# Shaping a nanobody against ClpS

The binder covers a surface formed mainly by two helical stretches and their neighbouring loops on ClpS, the ATP-dependent Clp protease adapter from Mycoplana. The binder is a nanobody, with three variable loops called CDR1, CDR2 and CDR3.

Target sequence: MSNKDTAVSPKAAAKLQRPRLYKVILINDDYTPREFVILVLRAVFRMSEDAGYRVMMTAHKMGTCVVVVCARDIAETKATEAVDLAKEAGFPLLFTTEPEG

Starting nanobody: DVQLVESGGGLVQPGGSLRLSCAASGDTSLIYEMGWYRQAPGKQRELVATINLDGSTTYADSVKGRFTISRDNAKNTVYLQMNSLRPEDTAVYYCNAKGLSTRRGNVDYWGQGTLVTVSS

Folding the sequences together gives this model.
């Protein structure tokens, strides 16, 4: 009687984990103008001006603010894009990524 | 895209004054800096003055104390007040705006220029 499930069960493989989500986190700094932070949030993360203001103010008050939760590759791409735009404009604005959960 | 239109250039005697205007139109929502550059015949384009979103300004050393940049946000317009003009200020003056673009990185927009001639 041969082994039916010695490698990987098709049903177990189909139930493999969902992709882990990642947070993009805005880090407060004392050098980047508030209005510029809002522009980056609007340009890269497609926020409204009001939503961008709230995220910026949360980071100002709490030190950090979660901007979005998404797939890892999207989170890393968006964070890098935002940091690069700020760097080219001459500001030390920082976005980081970390797993959710 | 953004279009920039300069006005206010002309002929003026040494010691005189002119005020340049630059009106921005189009998709101006992501502009974070505006400024003025100038180019004299046979020379490289050089920075004259900038103004950022927070209202902070920079000036070339050659114009400090004589030129003032200002902005009217309601009109999307920047101004360059040029006082105590000298013959060496003779140049084509160009408006510049810097904006964010996720497709192209940061983008410089340029106007067509307005001629300022300082001569007796």
């Amino acid at each position: 009687m041969s082994n039916k499930d010695t490698a990987v069960s098709p049903k177990a493989a189909a139930k493999l984990q969902r992709p882990r989500l990642y947070k993009v986190i805005l880090i407060n700094d004392d050098y980047t103008p508030r209005e510029f932070v809002i522009l980056v949030l609007r340009a890269v993360f497609r926020m409204s001006e009001d939503a961008g203001y709230r995220v910026m103010m949360t980071a100002h008050k709490m030190g950090t603010c979660v901007v979005v939760v998404c797939a890892r590759d999207i989170a890393e791409t968006k964070a890098t894009e935002a940091v690069d735009l700020a760097k080219e404009a001459g500001f030390p604005l920082l976005f980081t990524t970390e797993p959710e959960g | 895209d953004v279009q920039l239109v300069e006005s206010g250039g002309g002929l003026v005697q040494p010691g005189g004054s002119l005020r340049l205007s630059c009106a921005a139109s189009g998709d101006t929502s992501l502009i974070y800096e505006m400024g003025w550059y100038r180019q004299a015949p046979g020379k490289q384009r050089e920075l004259v003055a900038t103004i950022n979103l927070d209202g902070s300004t920079t000036y070339a050393d050659s114009v400090k104390g004589r030129f003032t940049i200002s902005r009217d946000n309601a009109k999307n317009t920047v101004y360059l007040q040029m006082n105590s003009l000298r013959p060496e200020d003779t140049a084509v003056y160009y408006c510049n705006a810097k904006g964010l673009s996720t497709r192209r990185g940061n983008v410089d927009y340029w106007g067509q220029g307005t001629l300022v001639t300082v001569s007796s």

Residues are numbered sequentially along each chain, not by an antibody scheme. Every structure here is predicted, and every outcome is computed from the modelled interface rather than measured. Each round changes the baseline, the best design so far, and is compared with it.

## 1. I31Y

The binder's Ile31, in CDR1, only grazes the target's Leu39. What does a tyrosine do here?

Computed binding goes down, and the baseline stays. The variant has no reliable pose. With so little target contact, Ile31 may matter more for the shape of its loop.

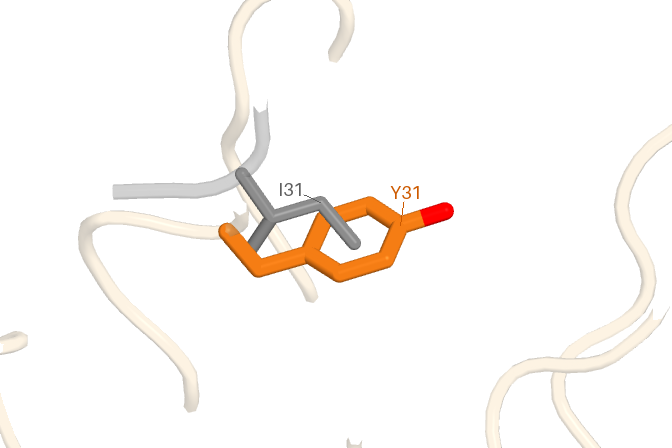
I31Y is laid onto the earlier pose with no target residue near enough to draw; close-ups show old side chains gray, new ones orange and target residues blue. Only one of the repeated predictions is pictured each time, with dashes for its possible hydrogen bonds; only those that persist from model to model count as bonds in the text.

## 2. T102N, G105K, N106F

In CDR3, Thr102 rests against the target's Ala43, Val44 and Glu81, while Gly105 brushes Leu85 and Glu88. Asn106 hydrogen-bonds to Leu85's backbone and, through its own backbone, to Glu88, which it also lies against. How do three larger residues fare?

They come out far behind in the prediction and are dropped. No dependable pose emerges. Crowding or lost hydrogen bonding could be responsible, but no single change can be blamed.

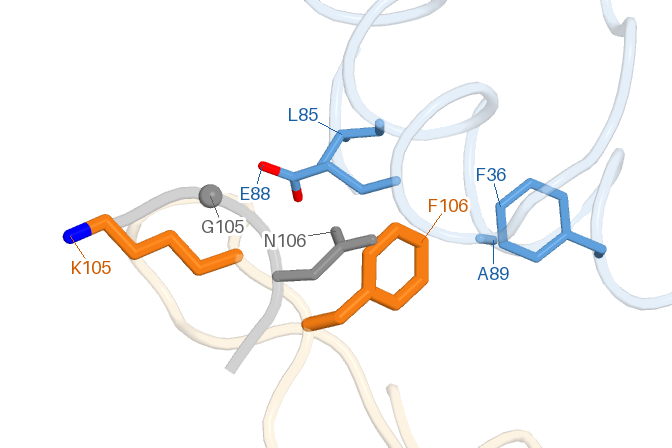
N106F and G105K are shown with the target's Phe36, Leu85, Glu88 and Ala89.

## 3. L100W, G105F

The binder's Leu100, in CDR3, nestles among the target's Phe36, Leu39, Val40 and Ala43, and Gly105 skims Leu85 and Glu88. What happens when both become aromatic?

The modelled interface deteriorates sharply, so neither change is kept. The binder cannot be placed with confidence. Rings suit nonpolar surfaces chemically, but one or both may be too bulky here.

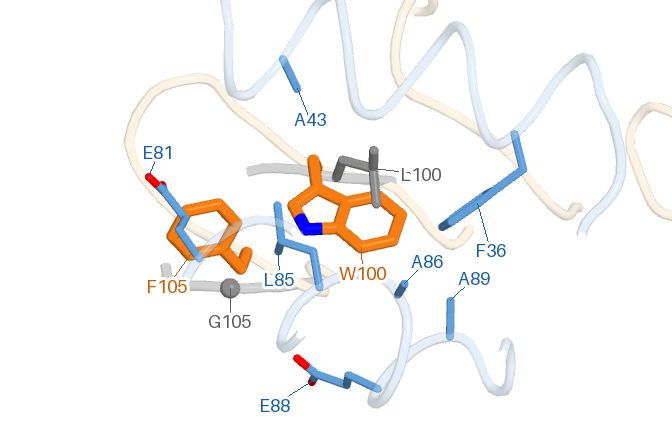
L100W and G105F are laid onto the earlier pose near the target's Phe36, Ala43, Leu85 and Glu88.

## 4. L53S

Leu53, in CDR2, lies against the target's Glu35 and Leu39. How does a small, polar serine compare?

It ranks worse and is discarded. The pose becomes uncertain, plausibly because serine offers too little nonpolar surface to cover Leu39 and the carbon chain of Glu35.

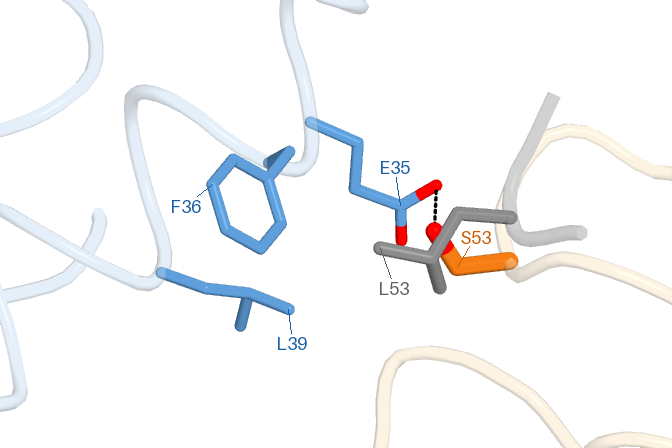
L53S is shown with the target's Glu35, Phe36 and Leu39.

## 5. L30Q, L100Y

Leu30, in CDR1, contacts the target's Ala43, which Leu100 also touches along with Phe36, Leu39 and Val40. What follows from replacing both leucines?

Computed binding goes down, leaving the baseline in place. There is no trustworthy pose to inspect. Both changes bring polar groups to a nonpolar patch, and tyrosine adds bulk, so either could be the cause.

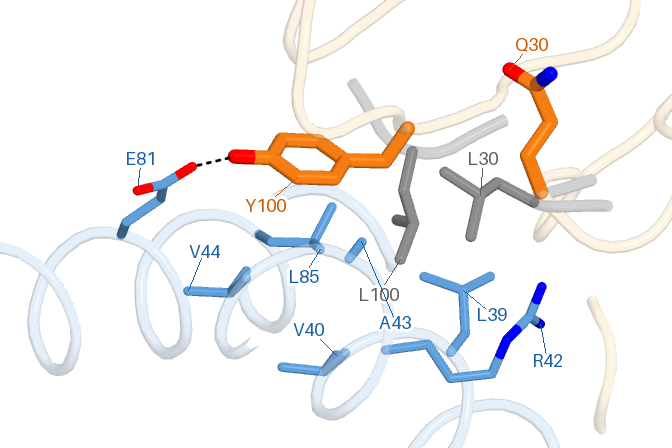
L100Y and L30Q are shown with target residues including Leu39, Val40, Arg42 and Ala43.

## 6. L53V

The binder's Leu53 still leans on the target's Glu35 and Leu39. What does the shorter, branched valine do?

The modelled interface improves, and L53V enters the baseline. Val53 meets Glu35 and Phe36, while the binder's Asp54 gains contact with the target's Pro33. Unlike serine, valine stays nonpolar, and its compactness may let CDR2 settle closer.

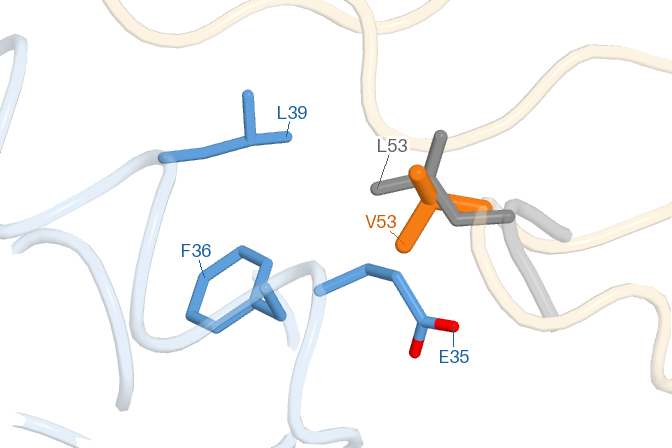
L53V is shown with the target's Glu35, Phe36 and Leu39.

## 7. Y32R, T102V

Tyr32, in CDR1, sits against the target's Phe36 and Ala89, and Thr102 against Ala43 and Val44. How do arginine and valine fare in their places?

The pair ranks far worse and is set aside. No reliable pose is found. Trading a ring for a charge on a nonpolar surface is the likelier problem, though neither change is tested alone.

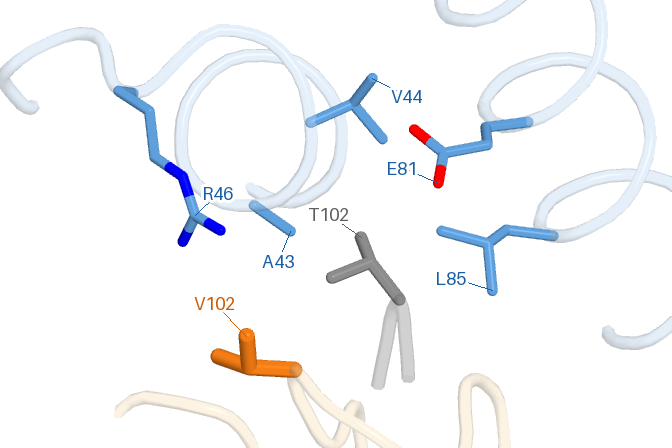
T102V is laid onto the earlier pose near target residues including Ala43, Val44 and Glu81.

## 8. E33S, N52R, T102A

Glu33, in CDR1, has no lasting target contact. Asn52, in CDR2, grazes the target's Phe91, and Thr102 touches Ala43 and Val44. What is the combined effect of changing them?

The variant comes out behind in the prediction and is not kept. Ser33 makes no steady contact, Arg52 lies against Phe91, and Ala102 only skims Ala43 and Glu81. The binder's Leu30 reaches Arg42, Val53 loses Phe36, and Asn106 swaps its backbone hydrogen bond to Glu88 for a side-chain one. The losses may outweigh the gains.

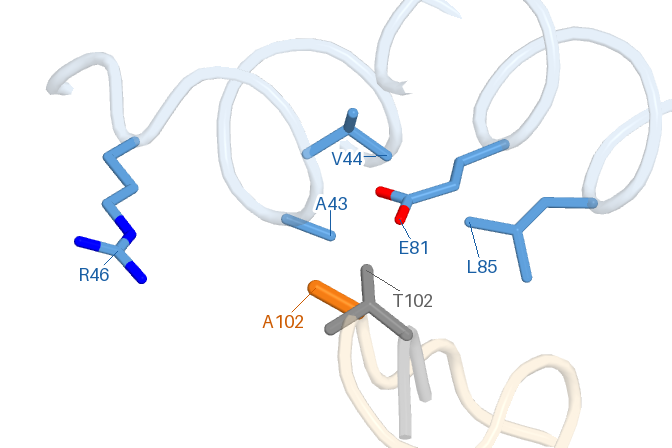
T102A is shown with target residues including Ala43, Val44 and Glu81.

## 9. G105D

The binder's Gly105 lightly touches the target's Leu85 and Glu88. What does aspartate do here?

Computed binding goes down, so glycine stays. Asp105 makes no persistent target contact. Its charge may be unwelcome near Glu88, but lysine and phenylalanine also appeared in losing variants, so the loop may simply need glycine's flexibility.

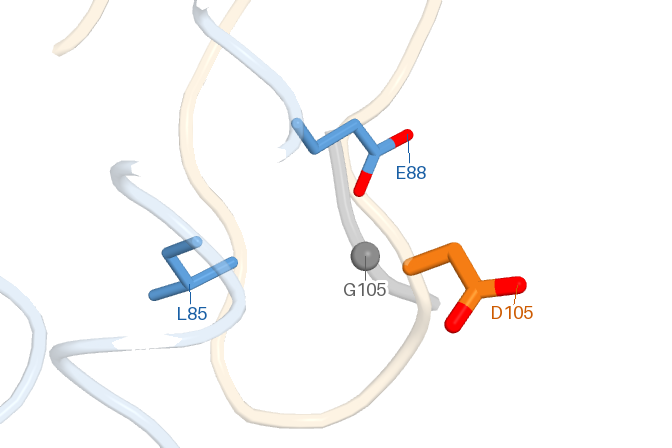
G105D is shown with the target's Leu85 and Glu88.

## 10. D54S, L100E

Asp54, in CDR2, contacts the target's Pro33, while Leu100 sits among Phe36, Leu39, Val40 and Ala43. How do serine and glutamate compare?

The modelled interface deteriorates badly, and both are dropped. The pose is no longer dependable. Burying glutamate's charge among nonpolar side chains is probably costly, though D54S may contribute.

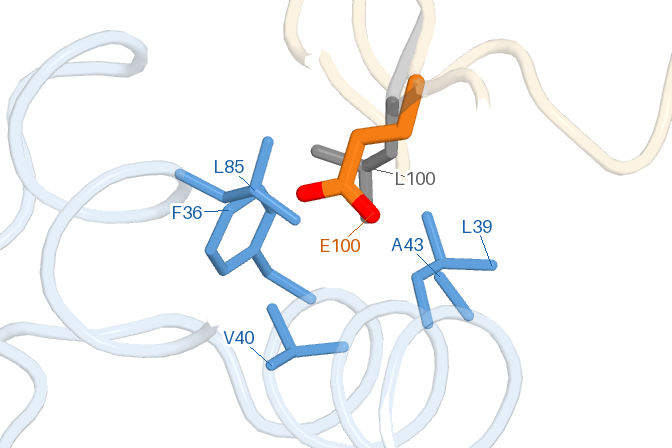
L100E is laid onto the earlier pose with the target's Phe36, Leu39, Val40, Ala43 and Leu85.

## 11. T28I, N106V

Thr28, in CDR1, has no steady target contact. Asn106 hydrogen-bonds to the target's Leu85 backbone and to Glu88, against which it also rests. What happens when both become nonpolar?

The pair comes out ahead in the prediction and joins the baseline. Ile28 has no steady contact either. Val106 gives up the Leu85 bond, keeps the backbone bond and packing with Glu88, and adds Ala89, while Leu100 loses Ala43. The added nonpolar contact may explain the gain, though T28I could help indirectly.

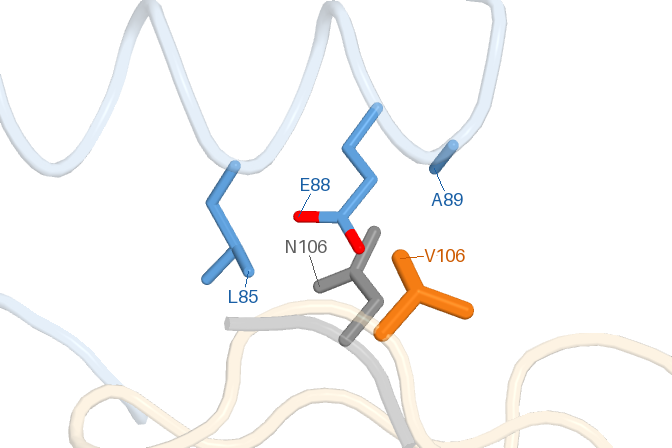
N106V is shown with the target's Leu85, Glu88 and Ala89.

## 12. I28T, V53I, T102S

In this baseline, Ile28 makes no steady target contact, Val53 touches the target's Glu35, and Thr102 touches Ala43, Val44 and Glu81. How do these three changes fare?

The variant ranks about the same, and the baseline is retained. Thr28 remains without steady contact, Ile53 adds Leu39, and Ser102 only brushes Ala43 and Glu81. Gain and loss may cancel, or each may matter little.

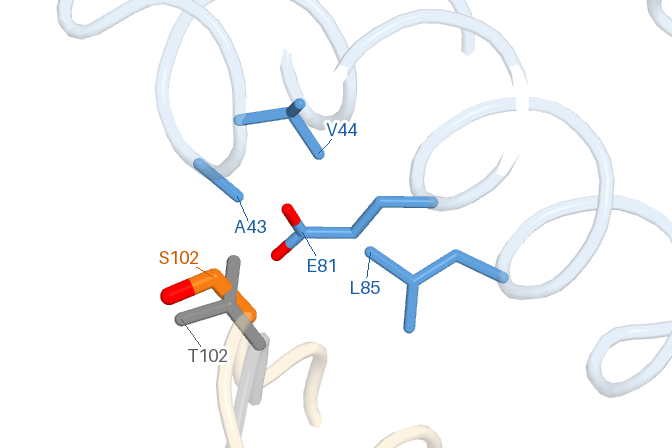
T102S is shown with the target's Ala43, Val44, Glu81 and Leu85.

## 13. I31M

The binder's Ile31 still just grazes the target's Leu39. What does a flexible methionine do?

Computed binding goes down steeply, and isoleucine stays. Met31 grazes Leu39 too, while the binder's Asp54 now lies near the like-charged Glu35 of the target. That repulsion may contribute, but the contacts hardly explain so large a drop. Since tyrosine also lost, isoleucine's branched shape may support the loop.

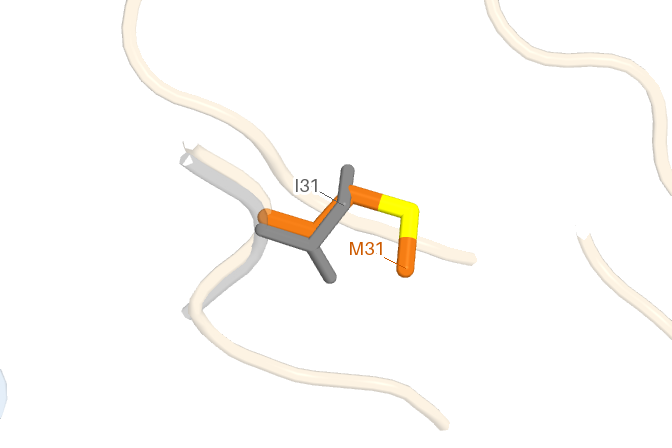
I31M is shown with no target residue close enough to draw.

## 14. N52R, S56R

Neither Asn52 nor Ser56, both in CDR2, holds a steady target contact in this baseline. What do two arginines bring?

The design ranks better, and both are carried forward. Arg52 lies against the target's Phe91, while Arg56 finds no lasting partner. Arginine's long chain and flat, charged tip suit an aromatic ring, a plausible reason for the gain. However, N52R was also in round 8's losing set and is never tested alone.

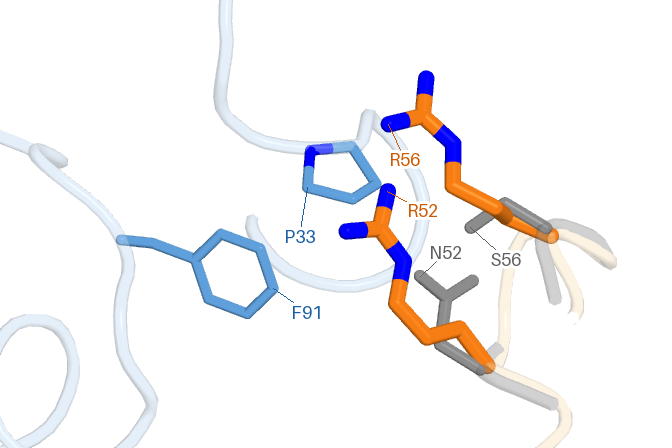
N52R and S56R are shown with the target's Pro33 and Phe91.

## 15. Y32R, T102V

The binder's Tyr32 now touches the target's Phe91 as well as Phe36 and Ala89, and Thr102 contacts Ala43 and Val44. How does round 7's pair fare on this baseline?

It again comes out far behind in the prediction and is discarded. No credible pose results. The repeat fits a need for Tyr32's ring, but still does not separate the two changes.

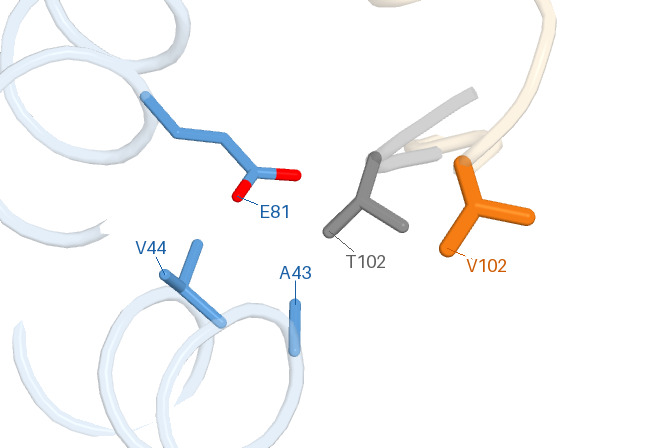
T102V is laid onto the earlier pose with the target's Ala43, Val44 and Glu81.

## 16. S29E, L30M, S101F

In CDR1, Ser29's backbone hydrogen-bonds to the target's Arg42, and Leu30 covers Leu39 and Ala43. Ser101, in CDR3, brushes Leu85. What comes of changing all three?

The modelled interface deteriorates greatly, and the baseline stands. Glu29 loses the hydrogen bond and only grazes Leu39, Met30 skims Leu39 and Arg42, and Phe101 has no steady contact. Thr102 loses Val44, and Val106 its backbone bond to Glu88. Arg52 gains contact with the target's Pro33 and a hydrogen bond to the backbone of the target's Tyr31, apparently too little to offset loosening in both CDR1 and CDR3.

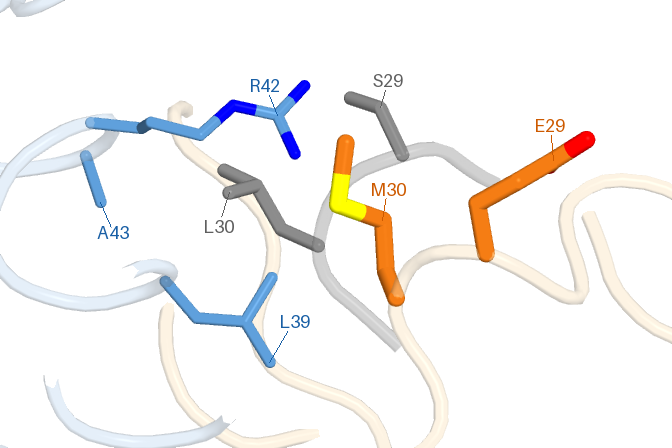
L30M and S29E are shown with the target's Leu39, Arg42 and Ala43.

## 17. E33S, G99S, T102A

The binder's Glu33 and Gly99, the latter in CDR3, lack steady target contacts, while Thr102 rests on the target's Ala43 and Val44. What do two serines and an alanine do?

Computed binding goes up, and all three are kept. Neither serine makes a steady contact, Ala102 holds Val44, and Val53 regains Leu39. These small shifts do not clearly explain the gain. E33S and T102A were also in round 8's losing set, so their effect may depend on the surrounding sequence, or G99S may be responsible.

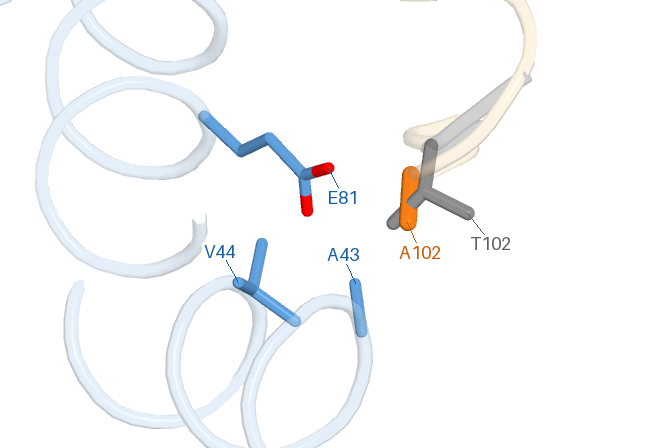
T102A is shown with the target's Ala43, Val44 and Glu81.

## What the target wants

Round 17 gives the best design overall, which ranks far better than the start and has a confidently predicted interface. It carries T28I, E33S, N52R, L53V, S56R, G99S, T102A and N106V.

Final nanobody: DVQLVESGGGLVQPGGSLRLSCAASGDISLIYSMGWYRQAPGKQRELVATIRVDGRTTYADSVKGRFTISRDNAKNTVYLQMNSLRPEDTAVYYCNAKSLSARRGVVDYWGQGTLVTVSS

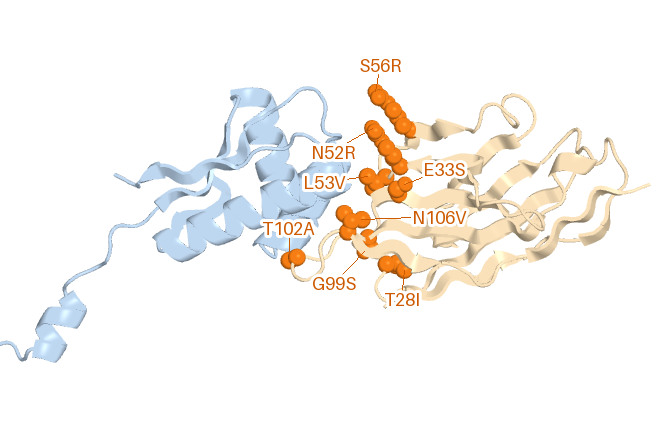
The final complex shows the target in pale blue and the binder in pale orange, with side chains that differ from the start as orange spheres.

The predictions favor closely fitted nonpolar side chains over the target's helices. The binder's Leu100 sits among Phe36, Leu39, Val40 and Leu85, Leu30 covers Leu39 and Ala43, and Tyr32 lays its ring against Phe36, Ala89 and Phe91. Every variant replacing one of these three does worse, though always with other changes present.

Around that core, the predictions favor a compact nonpolar residue at binder position 53, where valine meets Glu35 and Leu39. The best design also places a small Ala102 on Val44, Val106 on Glu88 and Ala89, Arg52 on Phe91 and Asp54 on Pro33. Backbone hydrogen bonds run from the binder's Ser29 to Arg42 and from Val106 to Glu88.

The results argue against large rings or a charge at binder position 100, a charge at 32 and a small polar residue at 53. They also favor keeping the binder's Ile31 and Gly105, which seem to matter despite making little contact with the target.